The target is a DNA-binding PadR family transcriptional regulator from Streptosporangiales.

Target sequence: MPRGTSEVSEPMFFVLTALLNGPLHGHAISKLIQELSNGRVRPSVGTLYGILERLHERGVIAVDREETVNGRNRRYFRITDEGQALVEAEARRMQDAAALVLRLSPGQAQAWGLWGQASRAGKGPLGTGPGWRAPGGALVPGIARG

Starting antibody Fv, with heavy (HC) and light (LC) chains each numbered sequentially: VH: QVQLQESGPGLVKPSETLSLTCTVSGFSLSSDSFHWVRQAPGKGLEWLGVIYRSGKTHYNTPFTSRLTISVDTSKNQFSLKLSSVTAADTAVYYCAREILLTLDHWGQGTLVTVSS VL: EIVLTQSPDFQSVTPKEKVTITCRASQSDEFHIHWYQQKPDQSPKLLIKHDSTLHSGIPSRFSGSGSGTDFTLTINSLEAEDAATYYCQQNDYFPVTFGQGTKLEIK

Structure prediction before any mutation:
């Protein structure tokens, strides 16, 4: 299947992302994905464990260890090499899609285009100034209108 | 197809050791943990303990001195030994697979009667 | 230890009726309830996971809800085949505990 199919949902993407920096138990995963998504991704516990089950079945996460803390049964999950490859590929797909929108937006396309061609147009933004050239030539840090 | 099957003697004399084996087939044991649960005739479910693939165990409080659960990953088997049995240990014994905190597959159960 | 107390212990029910079974936990700290169905002379079968999620292959007439200390299993239109004993369970704290069971029989 082409990489453009929706085989990684947004909650799945954030779960994999949360695990990139080491193993976490389910409650910690839930908290971190809320933080990483600025509160936008808030699955119920049943939904979270459904996501973990599907990721586990795909071999993109695994149980890292079990431990007991004050009687609490904790199961830590880790991302696998396959999972890391999957989330990195999805991140690249998102980056390419975002770049397309920015390239086709009249103001943003001009700003992004200047990176590739500014040195051939003389001492423009690459010769003397920091930062980006906004539409109309104003120097603006890389602001994109969503 | 997932299957768990309990095996062992159906009759055990008081003060002896009850010994059961659960054979697991149809899926990988890699991330799973396995439970023993029993049910006395006409009574509810009583959790006995769990074993992880690592060999780590947790036992229900009343059984900590009498219960041993072990795993043989090369045979896809785990076992229960309960020492010093009495008539109160007469029950149907189940093994069950845990995935993500739920017991999603259970064996058919085996009745063990403790009687002189 | 988390004690789970189910209510009622027993209920005689008529097909097509709505049936509600409750499970009360002795503590309210972050844990979740799973529900099992056990028909006569059969092994338990997973029904509801993590409070409210139907296990694969379970009919939609079953639903679960609740949080904190109070959890509910609902059968919205009882079928004759639903005559069984129902158990709630938690696995967030050792020892793992089951409720005492609720037996449903058909009138």
């Amino acid at each position: 299947m082409p990489r453009g199919t929706s085989e990684v949902s947004e909650p799945m993407f954030f779960v994999l992302t949360a695990l990139l920096n080491g193993p976490l138990h389910g409650h910690a995963i839930s908290k971190l994905i809320q933080e990483l998504s600025n509160g936008r991704v808030r699955p119920s516990v049943g939904t979270l464990y459904g996501i973990l089950e599907r990721l586990h079945e795909r071999g993109v996460i695994a149980v890292d260890r079990e431990e007991t803390v004050n009687g609490r049964n904790r199961r830590y999950f880790r991302i696998t090499d396959e999972g890391q490859a999957l989330v990195e590929a999805e991140a690249r797909r998102m980056q390419d899609a975002a770049a397309l929108v920015l390239r086709l937006s009249p103001g943003q396309a001009q700003a992004w285009g200047l990176w590739g061609q500014a040195s051939r147009a003389g001492k423009g933004p690459l010769g003397t100034g920091p930062g980006w050239r906004a539409p109309g030539g104003a120097l603006v840090p890389g602001i994109a209108r969503g | 197809q997932v299957q768990l099957q309990e095996s062992g003697p159906g009759l055990v004399k008081p003060s002896e050791t009850l010994s059961l084996t659960c054979t697991v087939s149809g899926f990988s044991l890699s991330s799973d943990s396995f439970h023993w649960v029993r049910q006395a005739p006409g009574k509810g479910l009583e959790w006995l303990g769990v074993i992880y693939r690592s060999g780590k165990t947790h036992y229900n409080t009343p059984f900590t001195s009498r219960l041993t659960i072990s795993v043989d990953t090369s045979k896809n088997q785990f076992s229960l030994k309960l020492s010093s049995v009495t008539a109160a240990d007469t029950a149907v014994y189940y093994c069950a697979r845990e995935i993500l905190l739920t017991l999603d597959h259970w064996g058919q159960g085996t009745l063990v009667t403790v009687s002189s | 230890e988390i004690v789970l107390t189910q209510s009622p212990d027993f209920q005689s029910v008529t097909p097509k009726e709505k049936v509600t079974i409750t499970c009360r936990a002795s503590q309210s700290d972050e844990f979740h309830i799973h529900w099992y169905q056990q028909k006569p002379d059969q092994s338990p079968k997973l029904l509801i996971k993590h409070d409210s999620t139907l296990h694969s292959g379970i009919p939609s007439r079953f639903s679960g809800s609740g949080s904190g200390t109070d959890f509910t299993l609902t059968i919205n239109s009882l079928e004759a085949e639903d005559a069984a004993t129902y158990y709630c369970q938690q696995n967030d704290y050792f020892p793992v505990t089951f409720g005492q069971g609720t037996k449903l029989e058909i009138k």

All structures and outcomes described here are model predictions rather than experimental results.

The first candidate carries LC F94Y. In CDR-L3, the phenylalanine rests against target N73 and forms a backbone hydrogen bond with target G71. After the substitution, the binder is predicted to hold the target about as tightly as the reference (the best design so far), which stays unchanged. Tyrosine keeps both contacts and gains a hydrogen bond to N73 while HC Y52 loses one, possibly an even trade.

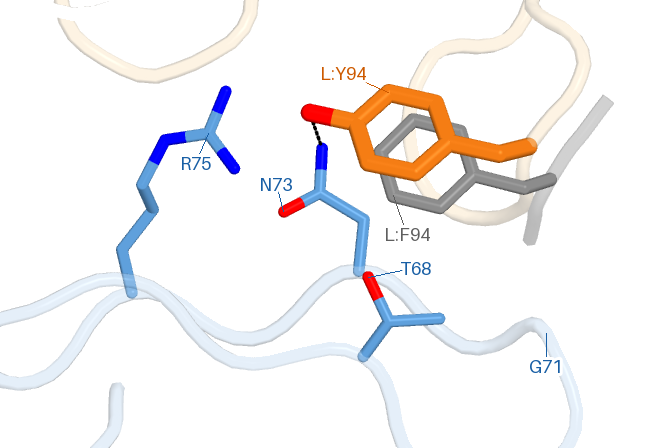
LC F94Y near target T68, G71, N73 and R75, with the old side chain gray, the new one orange and target residues blue. Here and below, any dashes link polar atoms that lie close in one sampled model; the discussion ignores those that don't recur across predictions.

LC H32V replaces a CDR-L1 histidine that lies against target V45. Predicted binding improves, and this candidate becomes the reference. The pose shifts: valine meets target Y49 and HC D32 reaches target H56 and V63, although CDR-H2 loses hydrogen bonds. A nonpolar side chain probably suits the hydrophobic surface of V45 and Y49 better.

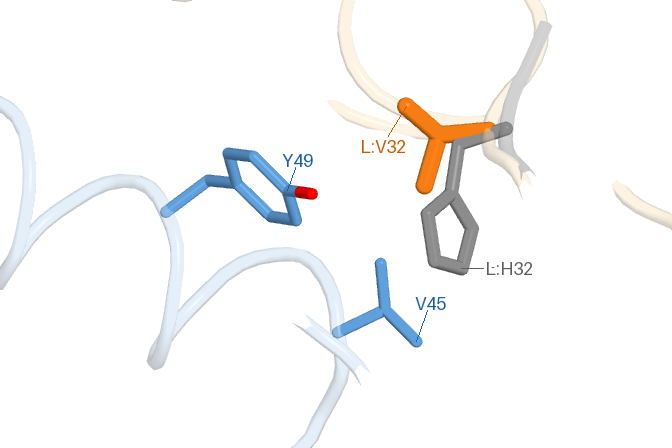
LC H32V with target V45 and Y49, the old binder superimposed on the new pose.

LC D51G removes a CDR-L2 side chain that only grazes target V45. Once glycine is in the sequence, affinity is expected to be lower, so aspartate stays. Glycine makes no stable contact, and HC D32 parts from target H56 and V63. Added loop flexibility may matter more than the small direct contact lost.

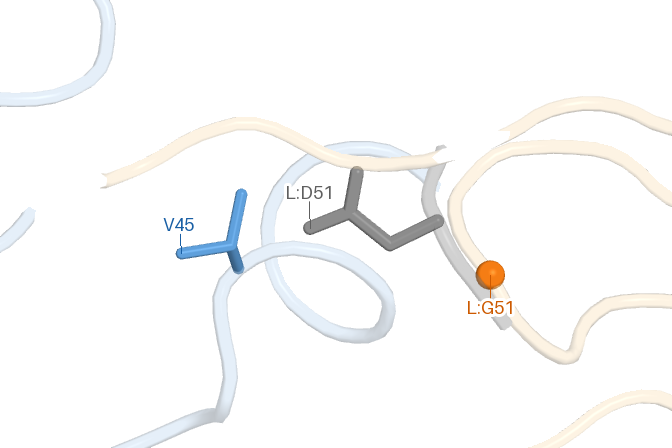
LC D51G with target V45.

LC V32N puts an amide in place of the valine contacting target Y49. Modelled affinity is diminished versus the reference, and valine is kept. Asparagine merely brushes target V45, and the pose shifts, restoring some CDR-H2 hydrogen bonds but breaking the HC D32 contacts. This again suggests a preference for nonpolar side chains here.

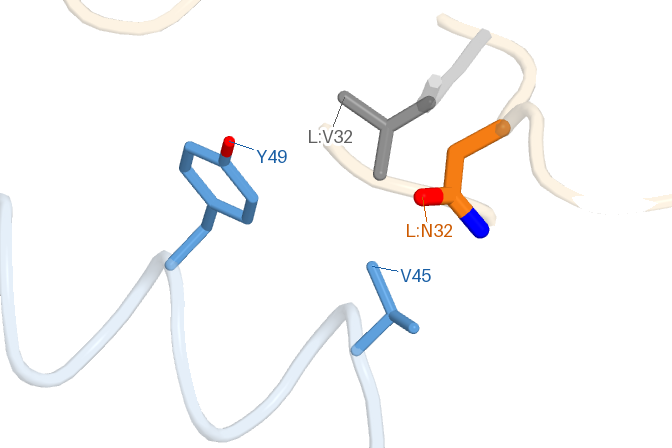
LC V32N with target V45 and Y49.

HC L100I alters a CDR-H3 leucine nestled among target L52, E53, H56 and F77. The binder is predicted to grip more tightly than the reference, and the substitution is carried forward. Isoleucine keeps all these partners but L52. In a shifted pose, HC Y52 bonds to target N73, the LC E30 backbone bonds to target R72 and LC V32 meets target V45, while HC D32 disengages. Branching closer to the backbone may seat the whole binder more favorably.

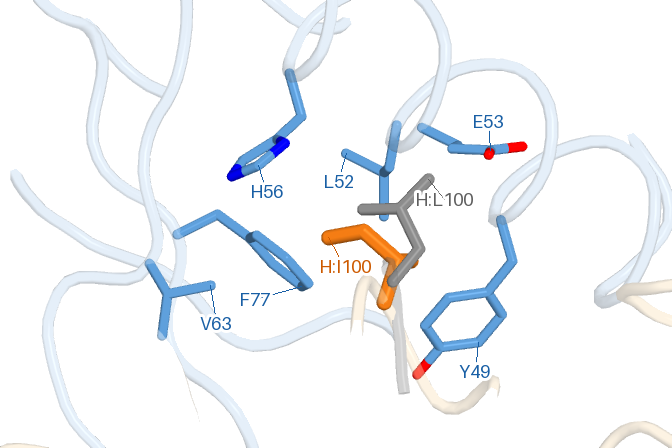
HC L100I among target Y49, L52, E53, H56, V63 and F77.

LC K49Y replaces a framework lysine that lies along target E53 and forms a salt bridge with it. Computed binding worsens sharply, and the candidate is dropped. No reliable pose emerges, so its contacts cannot be described. Loss of the charge pair is a plausible cause, though the bulky ring could also contribute.

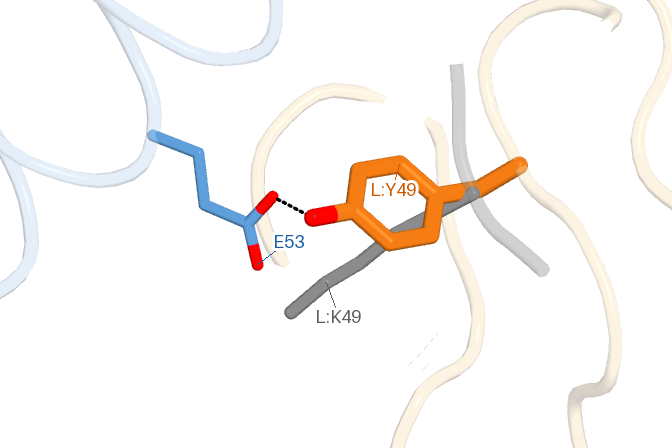
LC K49Y with target E53.

LC F94Y is now tested in the current reference, where phenylalanine still contacts target G71 and N73. With tyrosine present, affinity is expected to be essentially unchanged, and the reference stands. The added hydrogen bond to N73 costs no contact elsewhere this time, suggesting that it is worth little in itself.

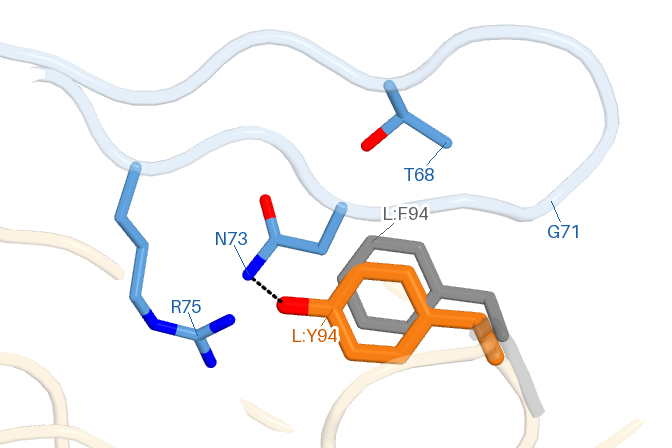
LC F94Y with target T68, G71, N73 and R75.

HC Y52L changes a CDR-H2 tyrosine that leans on target E66 and hydrogen-bonds to target N73. Predicted affinity falls below that of the reference, so tyrosine remains. Leucine still touches E66 but cannot make the hydrogen bond, and LC K49 loses its packing against target E53. The site probably benefits from the hydroxyl, the ring or both.

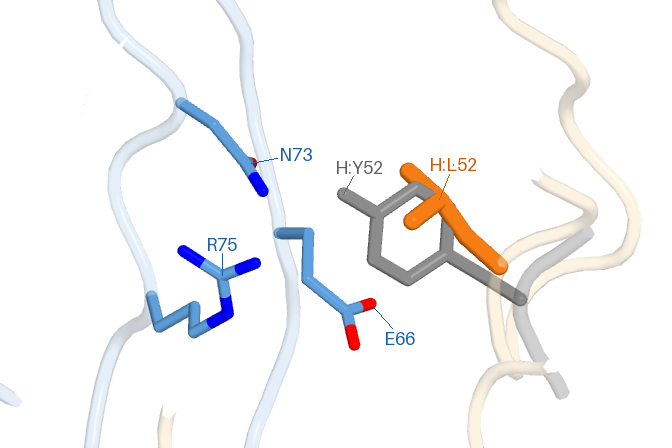
HC Y52L with target E66, N73 and R75.

HC S54R lengthens a CDR-H2 residue that has only marginal contact with target E66. Afterwards, the modelled binder holds on about as tightly as the reference, which is kept. Arginine only skims target D64, and the LC N91 backbone gains a hydrogen bond to target R75. The new charge forms no salt bridge, which may explain its lack of effect.

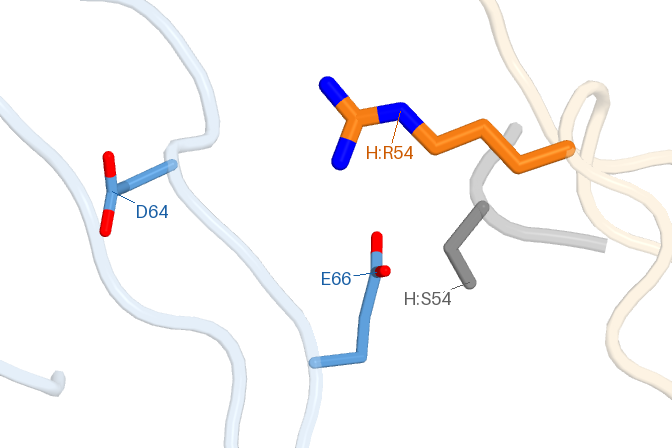
HC S54R with target D64 and E66.

LC F94D introduces a small acid in place of the ring beside target N73, at the position whose backbone bonds to target G71. Predicted binding improves greatly, making this the new reference. Aspartate preserves the backbone bond and fits against target T68 and G71. HC Y52 switches its hydrogen bond from N73 to T68 and gains packing with target E67 and R75, while HC I100 loses target E53 and LC H50 loses target G46. A short, charged side chain may let this arginine-rich target segment settle more snugly between the chains.

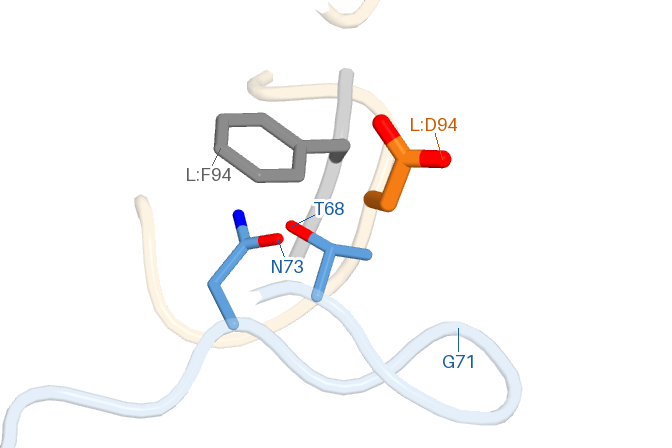
LC F94D with target T68, G71 and N73.

HC D32Y affects a CDR-H1 aspartate that now scarcely reaches target E66. Once tyrosine is in place, expected affinity is about the same, and the substitution is not adopted. The ring is equally peripheral, which probably limits its influence, although HC I100 picks up contact with target V63.

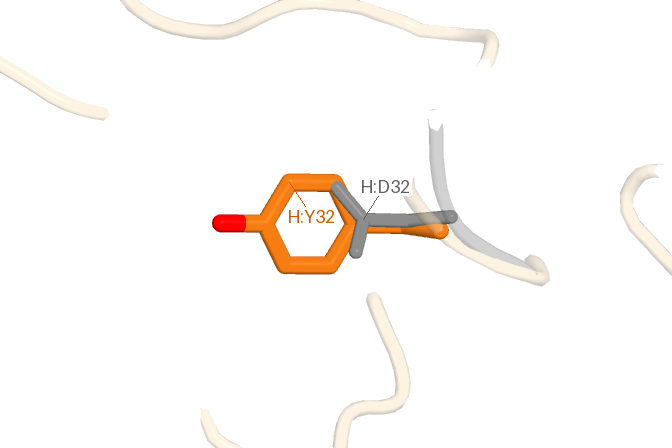
HC D32Y, with no target residue near enough to draw.

HC D32E extends the same aspartate, at the fringe of target E66, by one methylene. Computed affinity is retained, and the reference is unchanged. Glutamate likewise hardly engages E66, so this position appears tolerant in the present pose.

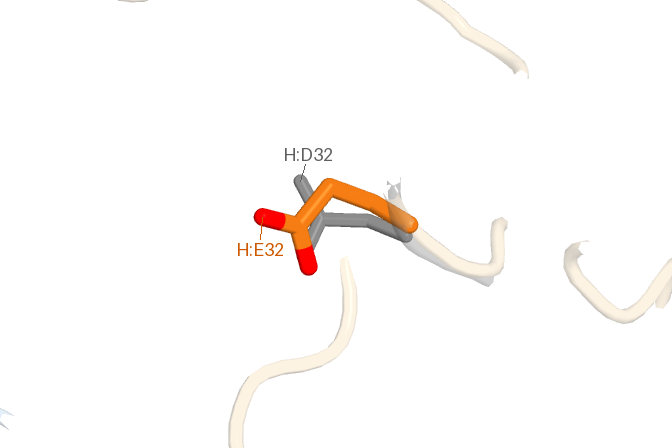
HC D32E, with no target residue within drawing range.

LC Y93F removes the hydroxyl from a CDR-L3 tyrosine that lies against target R72 and hydrogen-bonds to it. The predicted hold is about as tight as that of the reference, and tyrosine stays. Phenylalanine keeps the packing without the bond, and HC I99 loses contact with target H56. The ring seems to supply most of what this position contributes.

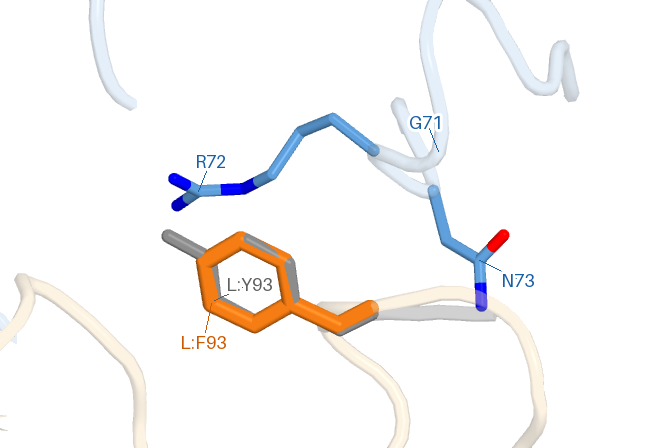
LC Y93F with target G71, R72 and N73.

LC V32I enlarges the valine resting on target V45. Modelled binding holds, and the reference is not replaced. Isoleucine spans target V45 and Y49; the LC Y93 backbone gains a hydrogen bond to target N73, while LC E30 loses one to target H27. Either branched aliphatic residue apparently satisfies this patch.

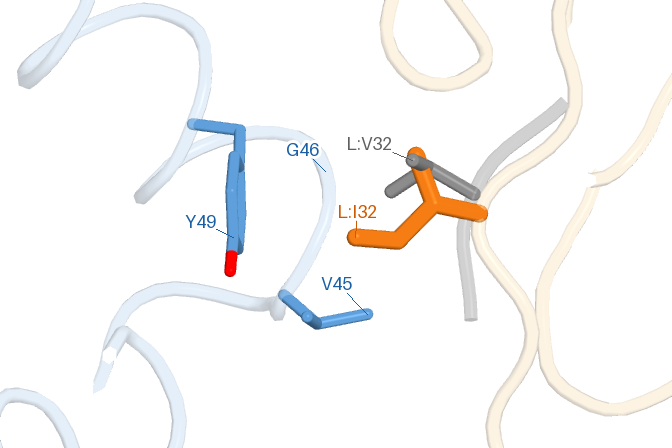
LC V32I with target V45, G46 and Y49.

HC R53Y replaces a CDR-H2 arginine that contacts and hydrogen-bonds to target V63 and E66, also forming a salt bridge with the latter. With this substitution, affinity is expected to drop, and arginine is kept. Tyrosine bonds to the backbone of target V63 and D64 and rests on D64. HC S33 gains a hydrogen bond to E66, but the salt bridge disappears, as does that between LC K49 and target E57. E66 also sits close to HC E98, so uncompensated negative charge is a likely penalty.

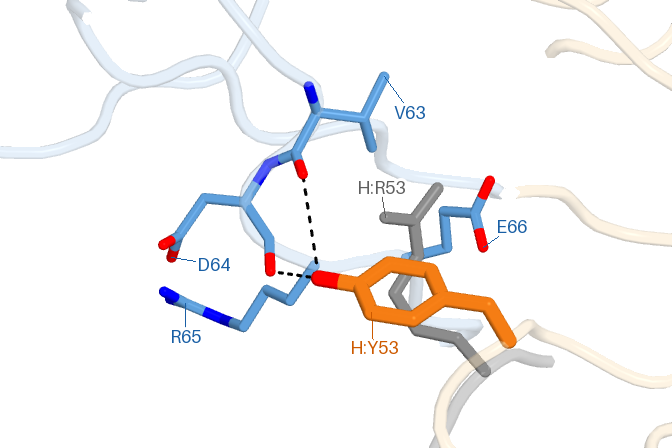
HC R53Y with target V63, D64, R65 and E66.

LC D94L exchanges the aspartate against target T68 and G71 for a nonpolar residue of similar shape. Predicted affinity is diminished, and the reference keeps aspartate. Leucine retains the G71 backbone bond but leans on target N73, as phenylalanine does, and HC Y52 returns to N73, giving up target E67, T68 and R75. The aspartate's advantage thus probably reflects its polarity, charge or compactness, beyond simple removal of a ring.

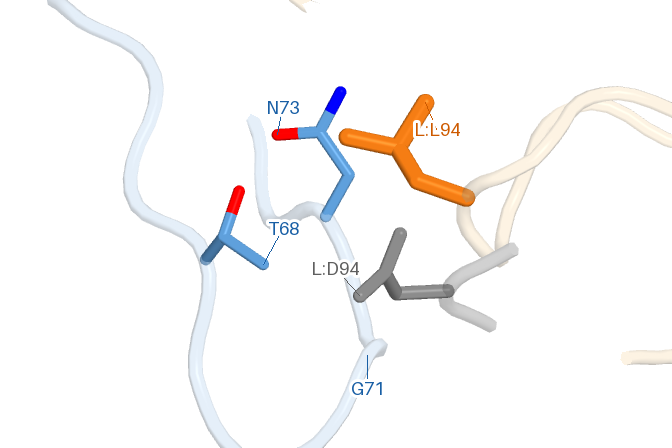
LC D94L with target T68, G71 and N73.

The best design overall combines LC H32V, HC L100I and LC F94D. It is predicted to bind far better than the starting antibody, with a confidently modelled interface.

Final sequence: VH: QVQLQESGPGLVKPSETLSLTCTVSGFSLSSDSFHWVRQAPGKGLEWLGVIYRSGKTHYNTPFTSRLTISVDTSKNQFSLKLSSVTAADTAVYYCAREIILTLDHWGQGTLVTVSS VL: EIVLTQSPDFQSVTPKEKVTITCRASQSDEFVIHWYQQKPDQSPKLLIKHDSTLHSGIPSRFSGSGSGTDFTLTINSLEAEDAATYYCQQNDYDPVTFGQGTKLEIK

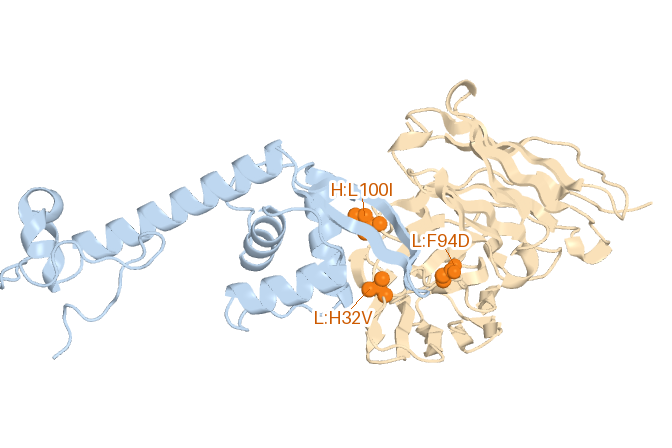
The final complex, with the target pale blue, the binder pale orange and side chains that differ from the start as orange spheres.

On the target's helices, the predictions favor branched aliphatic side chains: valine or isoleucine at LC 32 beside target V45, and isoleucine at HC 100 against target Y49, H56 and F77. They favor positive partners for the target's acids, with LC K49 facing E53 and E57 and HC R53 facing E66.

Along the target segment from E66 to R75, they favor aspartate at LC 94 and tyrosine at HC 52, with CDR-L3 backbone bonds to target G71 and N73. Either tyrosine or phenylalanine serves at LC 93 against target R72, while the substitutions tested at HC 32 and HC 54 make little difference. For predicted affinity, the choices to avoid are histidine or asparagine at LC 32, glycine at LC 51, leucine at HC 52, leucine or an aromatic ring at LC 94, and tyrosine in place of HC R53 or, above all, LC K49.